A minibinder against the transglycosylase RlpA

A leucine lay exposed on a strand of the target, offering a nonpolar foothold on a surface bordered by arginines and glutamates. The target was the probable endolytic peptidoglycan transglycosylase RlpA from an Acidobacteriota bacterium, and its partner was a minibinder of 68 residues.

Target sequence: MIGTLTAACLAGCAARTPSSKSGGTSTRVLATRHGLASYYGADFHGKMAASGVRFDMNAMMAAHPSYAFGTLVRVTNRNNGRSVLVEILDRGPAPGPRADGVIIDVSRRAAEALGFAKAGRAPVRIEVLRWGP

Starting binder sequence: MLTISESKDSDINYANGFDKDGKLRGQVLYDKEDKKYEVPFVDGITPEEVKEIAKKVLDEEKLKELLA

Structure prediction before any mutation:
């Protein structure tokens, strides 16, 4: 038995969260797209989204031009590698932003978690994990 | 403490954990077909707090595994 192993790394690592890494296999990805993400401004907060829910800039929700409502998407900010889950509950982006390459509008809360709220837009990968009904 | 919102359907359960200021601190997803979970996002919370989010979305079998 080797008795000289240091325990410092093990003890320190065990006291923290698992470093944001999944320990198991990933959920199957049904579709992948690349483009820009933008986010909803405060002017939309409290207004009815196309799905019939009220838009809540503090919820983990997003708009996509065609994905069925209830579709669960993982959004990854390609500048920093951060990812979040959002649910498609609205239609958008509008034609102007789409012409610029914007493929998804996320809530402000999602943009903050992804680290692009200050910049306004970020290059993203979006991965469909489950289609809406 | 975290405020947890969750969504469940026939295929996937997931939950978000927000702090008192409404900042997203964690997400857990459980794929019921594959019986596997992942943690897509975590920021500044303990493993115990991640487990509290996970408890909201795991089925009975996986919950026993988590608590063992």
């Amino acid at each position: 038995m080797i008795g000289t192993l240091t325990a410092a790394c093990l003890a320190g690592c065990a006291a923290r969260t698992p470093s944001s890494k999944s320990g198991g296999t990933s959920t199957r990805v049904l579709a992948t797209r690349h483009g820009l993400a933008s986010y909803y401004g405060a002017d939309f907060h409290g207004k009815m989204a196309a799905s019939g829910v009220r838009f809540d800039m503090n919820a983990m929700m997003a708009a996509h031009p065609s994905y069925a409502f209830g579709t669960l998407v993982r959004v990854t900010n390609r500048n920093n590698g951060r990812s979040v889950l959002v649910e498609i509950l609205d239609r958008g982006p509008a034609p102007g932003p789409r012409a610029d390459g914007v493929i998804i509008d996320v809530s402000r809360r999602a943009a903050e978690a992804l680290g692009f709220a200050k910049a306004g837009r970020a290059p993203v990968r979006i991965e469909v994990l489950r289609w809406g009904p | 403490m975290l405020t947890i919102s969750e969504s469940k359907d026939s295929d996937i359960n997931y939950a978000n954990g927000f702090d008192k200021d409404g900042k997203l601190r964690g997400q857990v997803l459980y794929d019921k077909e594959d019986k596997k979970y992942e943690v897509p996002f975590v920021d500044g919370i303990t493993p115990e707090e991640v487990k509290e989010i996970a408890k909201k979305v795991l089925d009975e079998e996986k919950l026993k595994e988590l608590l063992a």

All structures and binding changes described here were predicted by computation, and none was measured.

In the starting model, that leucine, target L85, was covered by binder Y14, Q27, L29 and P40. Binder F18, L24 and F41 lay over a neighboring patch formed by target M60, V84 and A113, while binder D9 and E38 formed salt bridges with target R130 and R74, respectively. Each candidate was made from the running best, initially this design, and compared with it.

The first candidate combined Y14F with D43K, and predicted affinity fell sharply. Binder Y14, on the second strand, had rested against target L72 and L85 and hydrogen-bonded to E87, whereas the binder's loop residue D43 had no lasting partner. Phenylalanine lacks the hydroxyl for that bond, a plausible cause, although the candidate could not be placed reliably on the target.

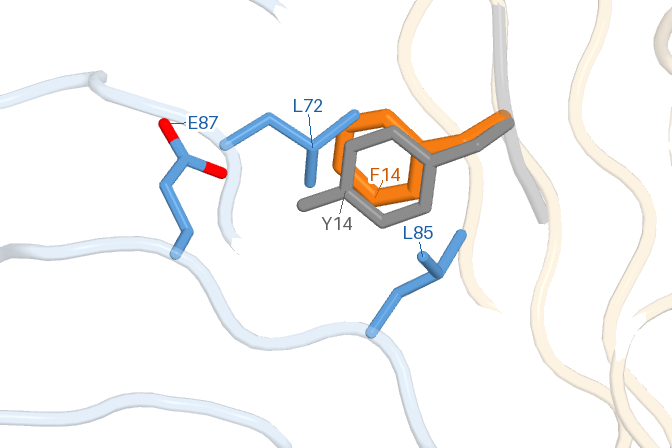
Y14F is laid onto the earlier pose near target L72, L85 and E87, with the old side chain gray, the new one orange and target residues blue. In every panel, a dashed line is a polar contact in that particular model; a bond that most other predictions lack is treated as absent in the text.

L29N with V42L was strongly disfavored by the calculation. Binder L29, on the third strand, had met target L85, while binder V42 lay in a loop without steady contact. No dependable complex emerged. A polar amide probably made a poor substitute in a leucine pairing, but the two mutations were not separated.

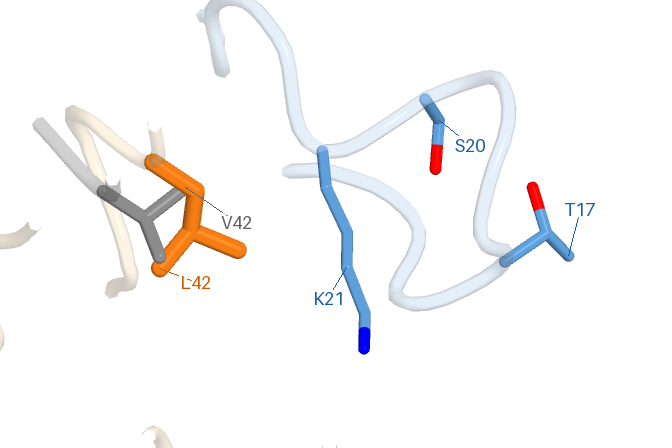
V42L is shown with target T17, S20 and K21.

Y37K and I45N together brought a large decrease in predicted affinity. Neither binder Y37, on the fourth strand, nor I45, in a loop, had touched the target consistently, so lost contacts did not explain the result or the uncertain placement. Removing bulky side chains may have disturbed the binder's own fold.

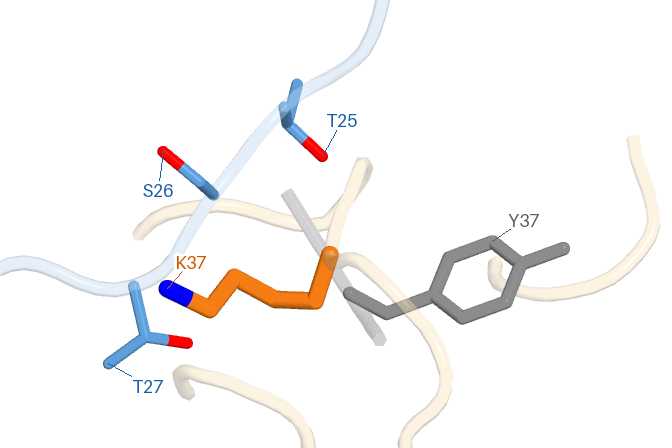
Y37K is shown with target T25, S26 and T27.

For L29P with V50Q, predicted affinity dropped steeply, and the binding mode was unresolved. Proline replaced the leucine that had met target L85, and it also lacks the backbone NH used in strand pairing. Binder V50, in the first helix, had no stable target contact, though glutamine there might have affected folding.

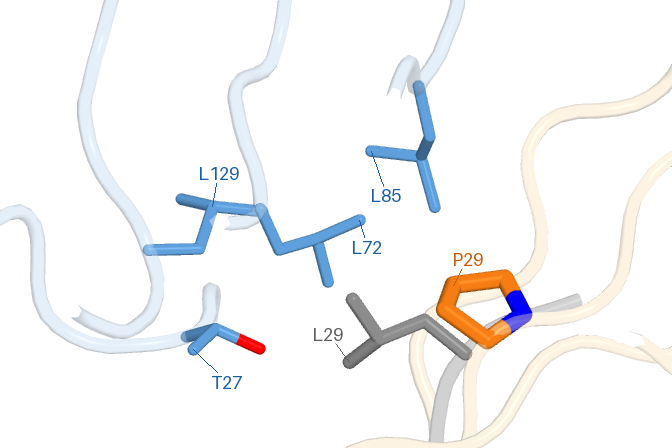
L29P is laid onto the earlier pose beside target T27, L72, L85 and L129.

The calculation heavily disfavored F41M with V42T. The ring of binder F41 had reached from its loop to target V84 and A113; methionine only grazed target S83 and V84, and the binder shifted. Position 42 had no steady contact before or after. Loss of a broad, rigid packing surface was the likelier explanation.

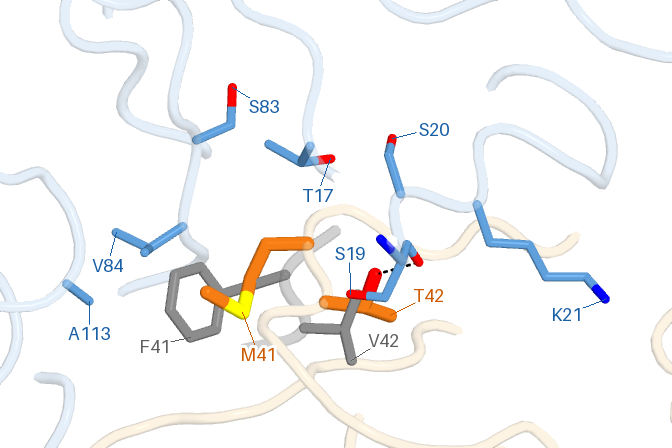
F41M and V42T are shown with target residues including S83, V84 and A113.

A candidate carrying S7Y, N16A and E38L had much lower predicted affinity. Binder S7 and N16 had only brushed target E87 and M60, but binder E38, on the fourth strand, had paired with target R74 and hydrogen-bonded to the backbone and side chain of T27. A leucine side chain can do neither, which may explain why no convincing complex formed.

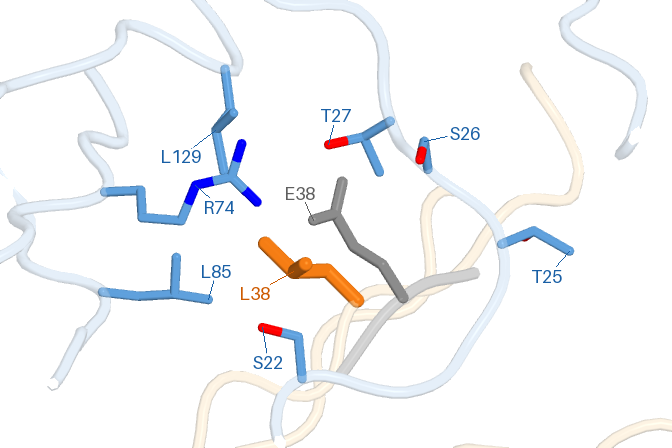
E38L is shown with target residues including T27, R74 and L85.

With D11E, Y14I and Y37L, predicted affinity decreased. In a shifted complex, binder E11 made a salt bridge to target R130, which the shorter aspartate had scarcely reached. Binder I14 still lay against target L72 and L85 but lost the hydrogen bond to E87, and position 37 remained without a partner. This again suggested a role for the tyrosine hydroxyl.

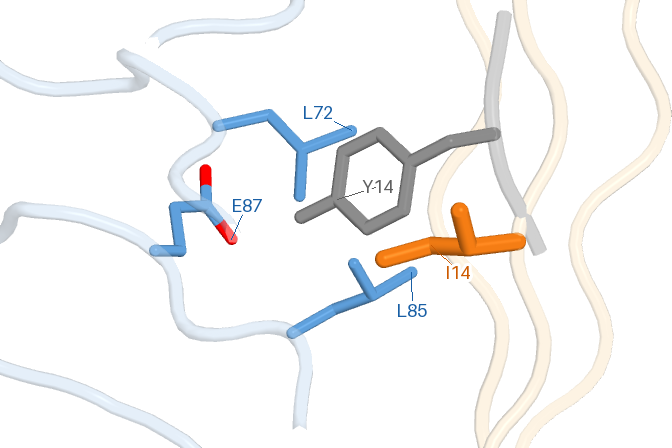
Y14I is shown with target L72, L85 and E87.

D9S, Y14N and L24D were together strongly disfavored by the calculation. The mutations removed the charge that had paired with target R130, the ring over target L72 and L85, and the loop leucine against target M60 and A113. A carboxylate would be costly to bury on that nonpolar patch, but no trustworthy structure was obtained, and any of these losses could have mattered.

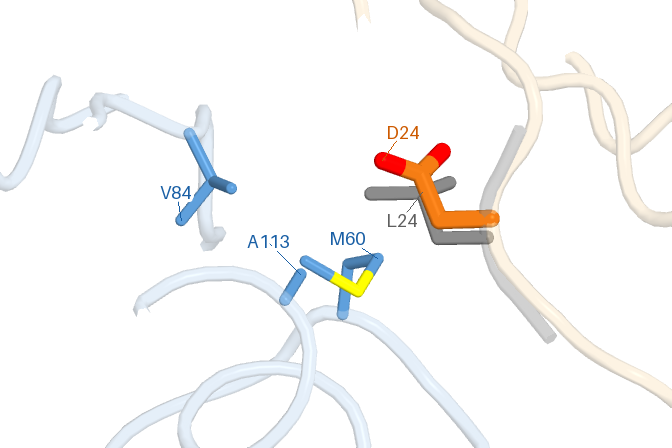
L24D is laid onto the earlier pose beside target M60, V84 and A113.

Pairing S7T with P40A lowered predicted affinity greatly and left the binder's position uncertain. Binder S7, on the first strand, had been marginal to the interface, whereas P40 had leaned on target L85. Alanine offers less surface and more backbone freedom than proline, and may have loosened the loop that also carried binder F41.

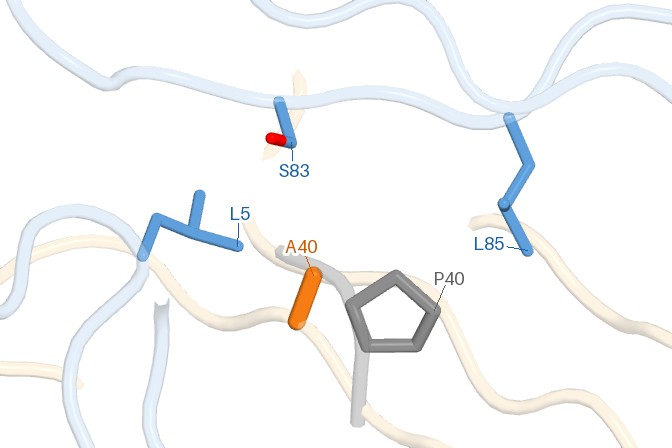
P40A is shown with target L5, S83 and L85.

Pairing D31Q with D43E increased predicted affinity. On the third strand, binder D31 had hardly reached target T27; glutamine lay against T27 and R28 and hydrogen-bonded to the R28 backbone. Binder E43 formed a new salt bridge with target R82, plausibly through its extra methylene. The binder shifted, bringing its D11 to target R28 and its K36 and E38 against target T27. Both mutations were carried forward in the new running best.

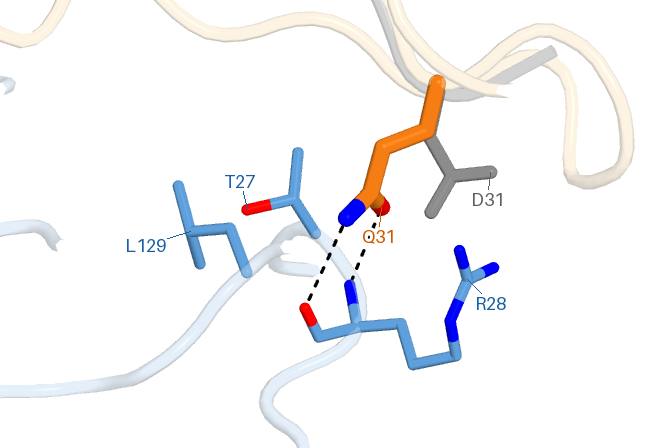
D31Q is shown with target T27, R28 and L129.

G22D with K23W produced a steep fall in predicted affinity. The backbone of binder G22 had hydrogen-bonded to target R109, which binder K23 touched only lightly. The candidate had no well-defined placement. Glycine permits loop conformations that strain other residues, so aspartate may have distorted the turn, or the tryptophan may have crowded it.

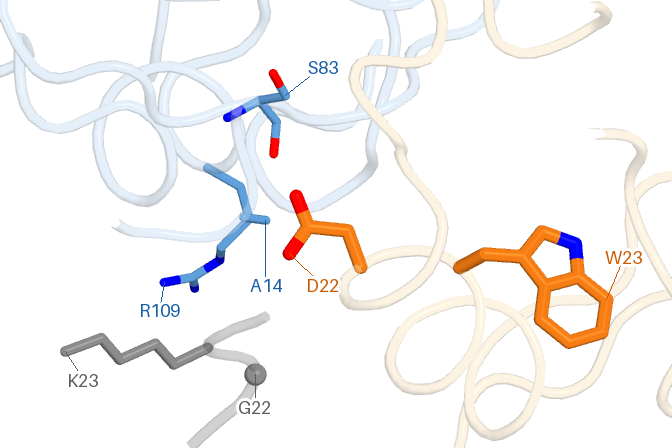
G22D and K23W are laid onto the earlier pose near target A14, S83 and R109.

The combination of D9K, L24W and Q31D was favored by the calculation. Binder K9 exchanged the salt bridge with target R130 for one with E87, lay along target L72 and R130, and hydrogen-bonded to the G70 backbone. Binder W24 kept the leucine's contacts with target M60 and A113, extended onto R109, and made backbone hydrogen bonds to target N58 and R109. A broad indole suits both methionine and arginine as neighbors. The restored binder D31 now paired with target R130, as did binder D11, perhaps compensating for the acid removed at position 9.

Elsewhere, binder F18 moved from target M60 to A59, binder K23 settled against target R109, and binder I12 and Y14 lost contact with target L129 and L85, respectively. No mutation could be credited alone, and all three passed into the running best alongside E43.

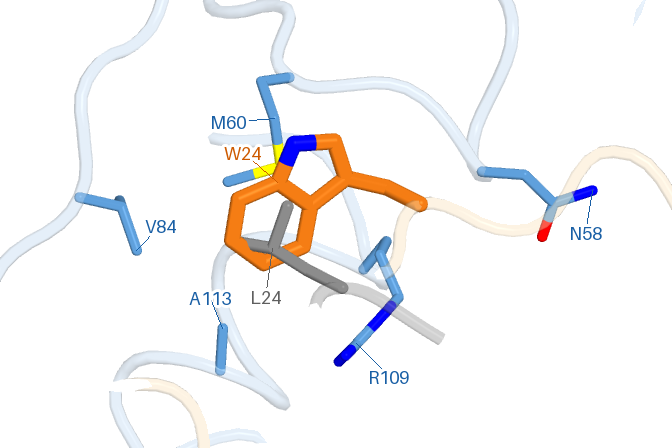
L24W is shown with target N58, M60, V84, R109 and A113.

Predicted affinity decreased greatly with Y37N and E43R. In the running best, binder Y37 had come to rest on target S22 and G23; asparagine merely skimmed target T27. Arginine at binder position 43 gave up the salt bridge to target R82, which would be expected to repel it, and only brushed S83. The binder shifted, also breaking the bridges from its K23 and E38 to target E112 and R74.

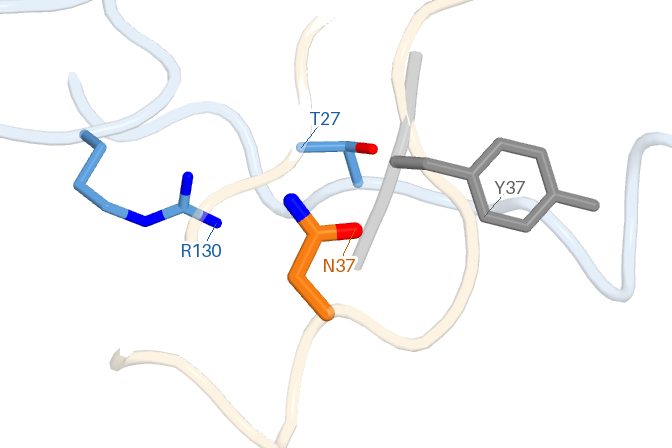
Y37N is shown near target T27 and R130, with the old binder laid onto the new pose.

The calculation strongly disfavored W24F with V42P. Binder F24 still covered target M60, R109 and A113, but the backbone hydrogen bonds to N58 and R109 disappeared. Proline lost the valine's faint contact with target R109, and its neighbors, binder F41 and E43, both let go of target R82. The bridge from binder K23 to target E112 also broke. Either loop could have been responsible, and some new packing elsewhere did not compensate.

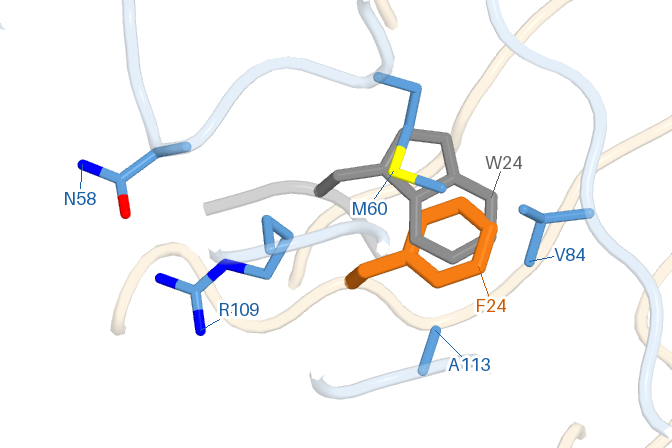
W24F is shown with target N58, M60, V84, R109 and A113.

I12V with K35E left predicted affinity essentially unchanged. Valine on the binder's second strand lay against target R130 as isoleucine had, and position 35, on the fourth strand, had no regular partner with either charge. Binder L29 and D31 gained contacts with target T27 without evident benefit, and the mutations were not kept.

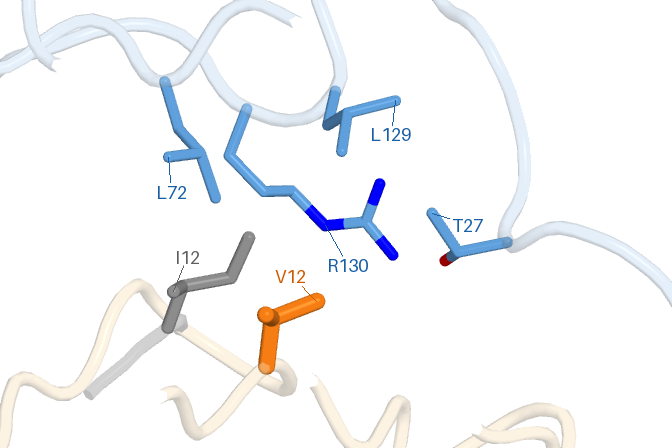
I12V is shown with target T27, L72, L129 and R130.

W24N, L29V and V39D together reduced predicted affinity sharply, and no reliable complex was found. Asparagine lacked the indole surface that had covered target M60, R109 and A113, and valine shortened the reach toward target L85. Binder V39 had shared a backbone hydrogen bond with target K21, which aspartate, a poor strand former, may have unsettled.

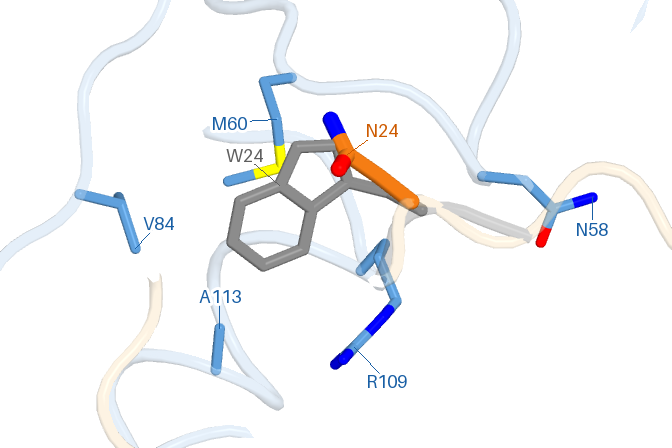
W24N is laid onto the earlier pose beside target N58, M60, V84, R109 and A113.

The best design overall was the candidate made by D9K, L24W and Q31D. Because position 31 had reverted, it differed from the start only by D9K, L24W and D43E. Its predicted affinity was far higher than that of the starting design, and its interface was modelled with confidence.

Final binder sequence: MLTISESKKSDINYANGFDKDGKWRGQVLYDKEDKKYEVPFVEGITPEEVKEIAKKVLDEEKLKELLA

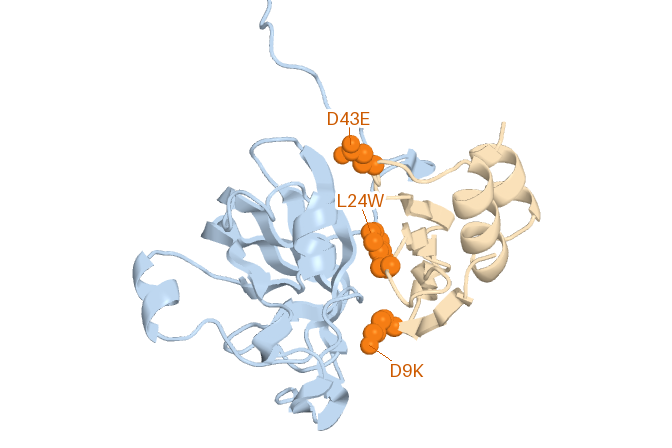
The final complex is shown with the target pale blue, the binder pale orange and the side chains that differ from the start as orange spheres.

The predictions favored a binder with a nonpolar center and matched charges around it, although mutations always came in groups and each residue's role remained an inference. At the center, they favored tryptophan at binder position 24 over target M60, R109 and A113, and tyrosine at 14 to cover target L72 and hydrogen-bond to E87. Leucine at 29 and glutamine at 27 met target L85. Along one edge, the binder's aromatic Y37 and F41 and the backbone of V39 held the target segment from P18 to G23.

Around the rim, the favored arrangement placed binder lysines at 9 and 23 opposite target E87 and E112, and binder acids opposite target arginines: E43 with R82, E38 with R74, D11 and D31 with R130, and D11, E33 and D34 with R28. A smaller branched residue at binder position 12 and a reversed charge at 35 were tolerated. The calculation disfavored candidates that put small or polar residues at 24 or 29, replaced Y14, Y37 or F41, removed the acid at 38 or 43, or altered G22 and P40, which probably shaped the binder's contacting loops.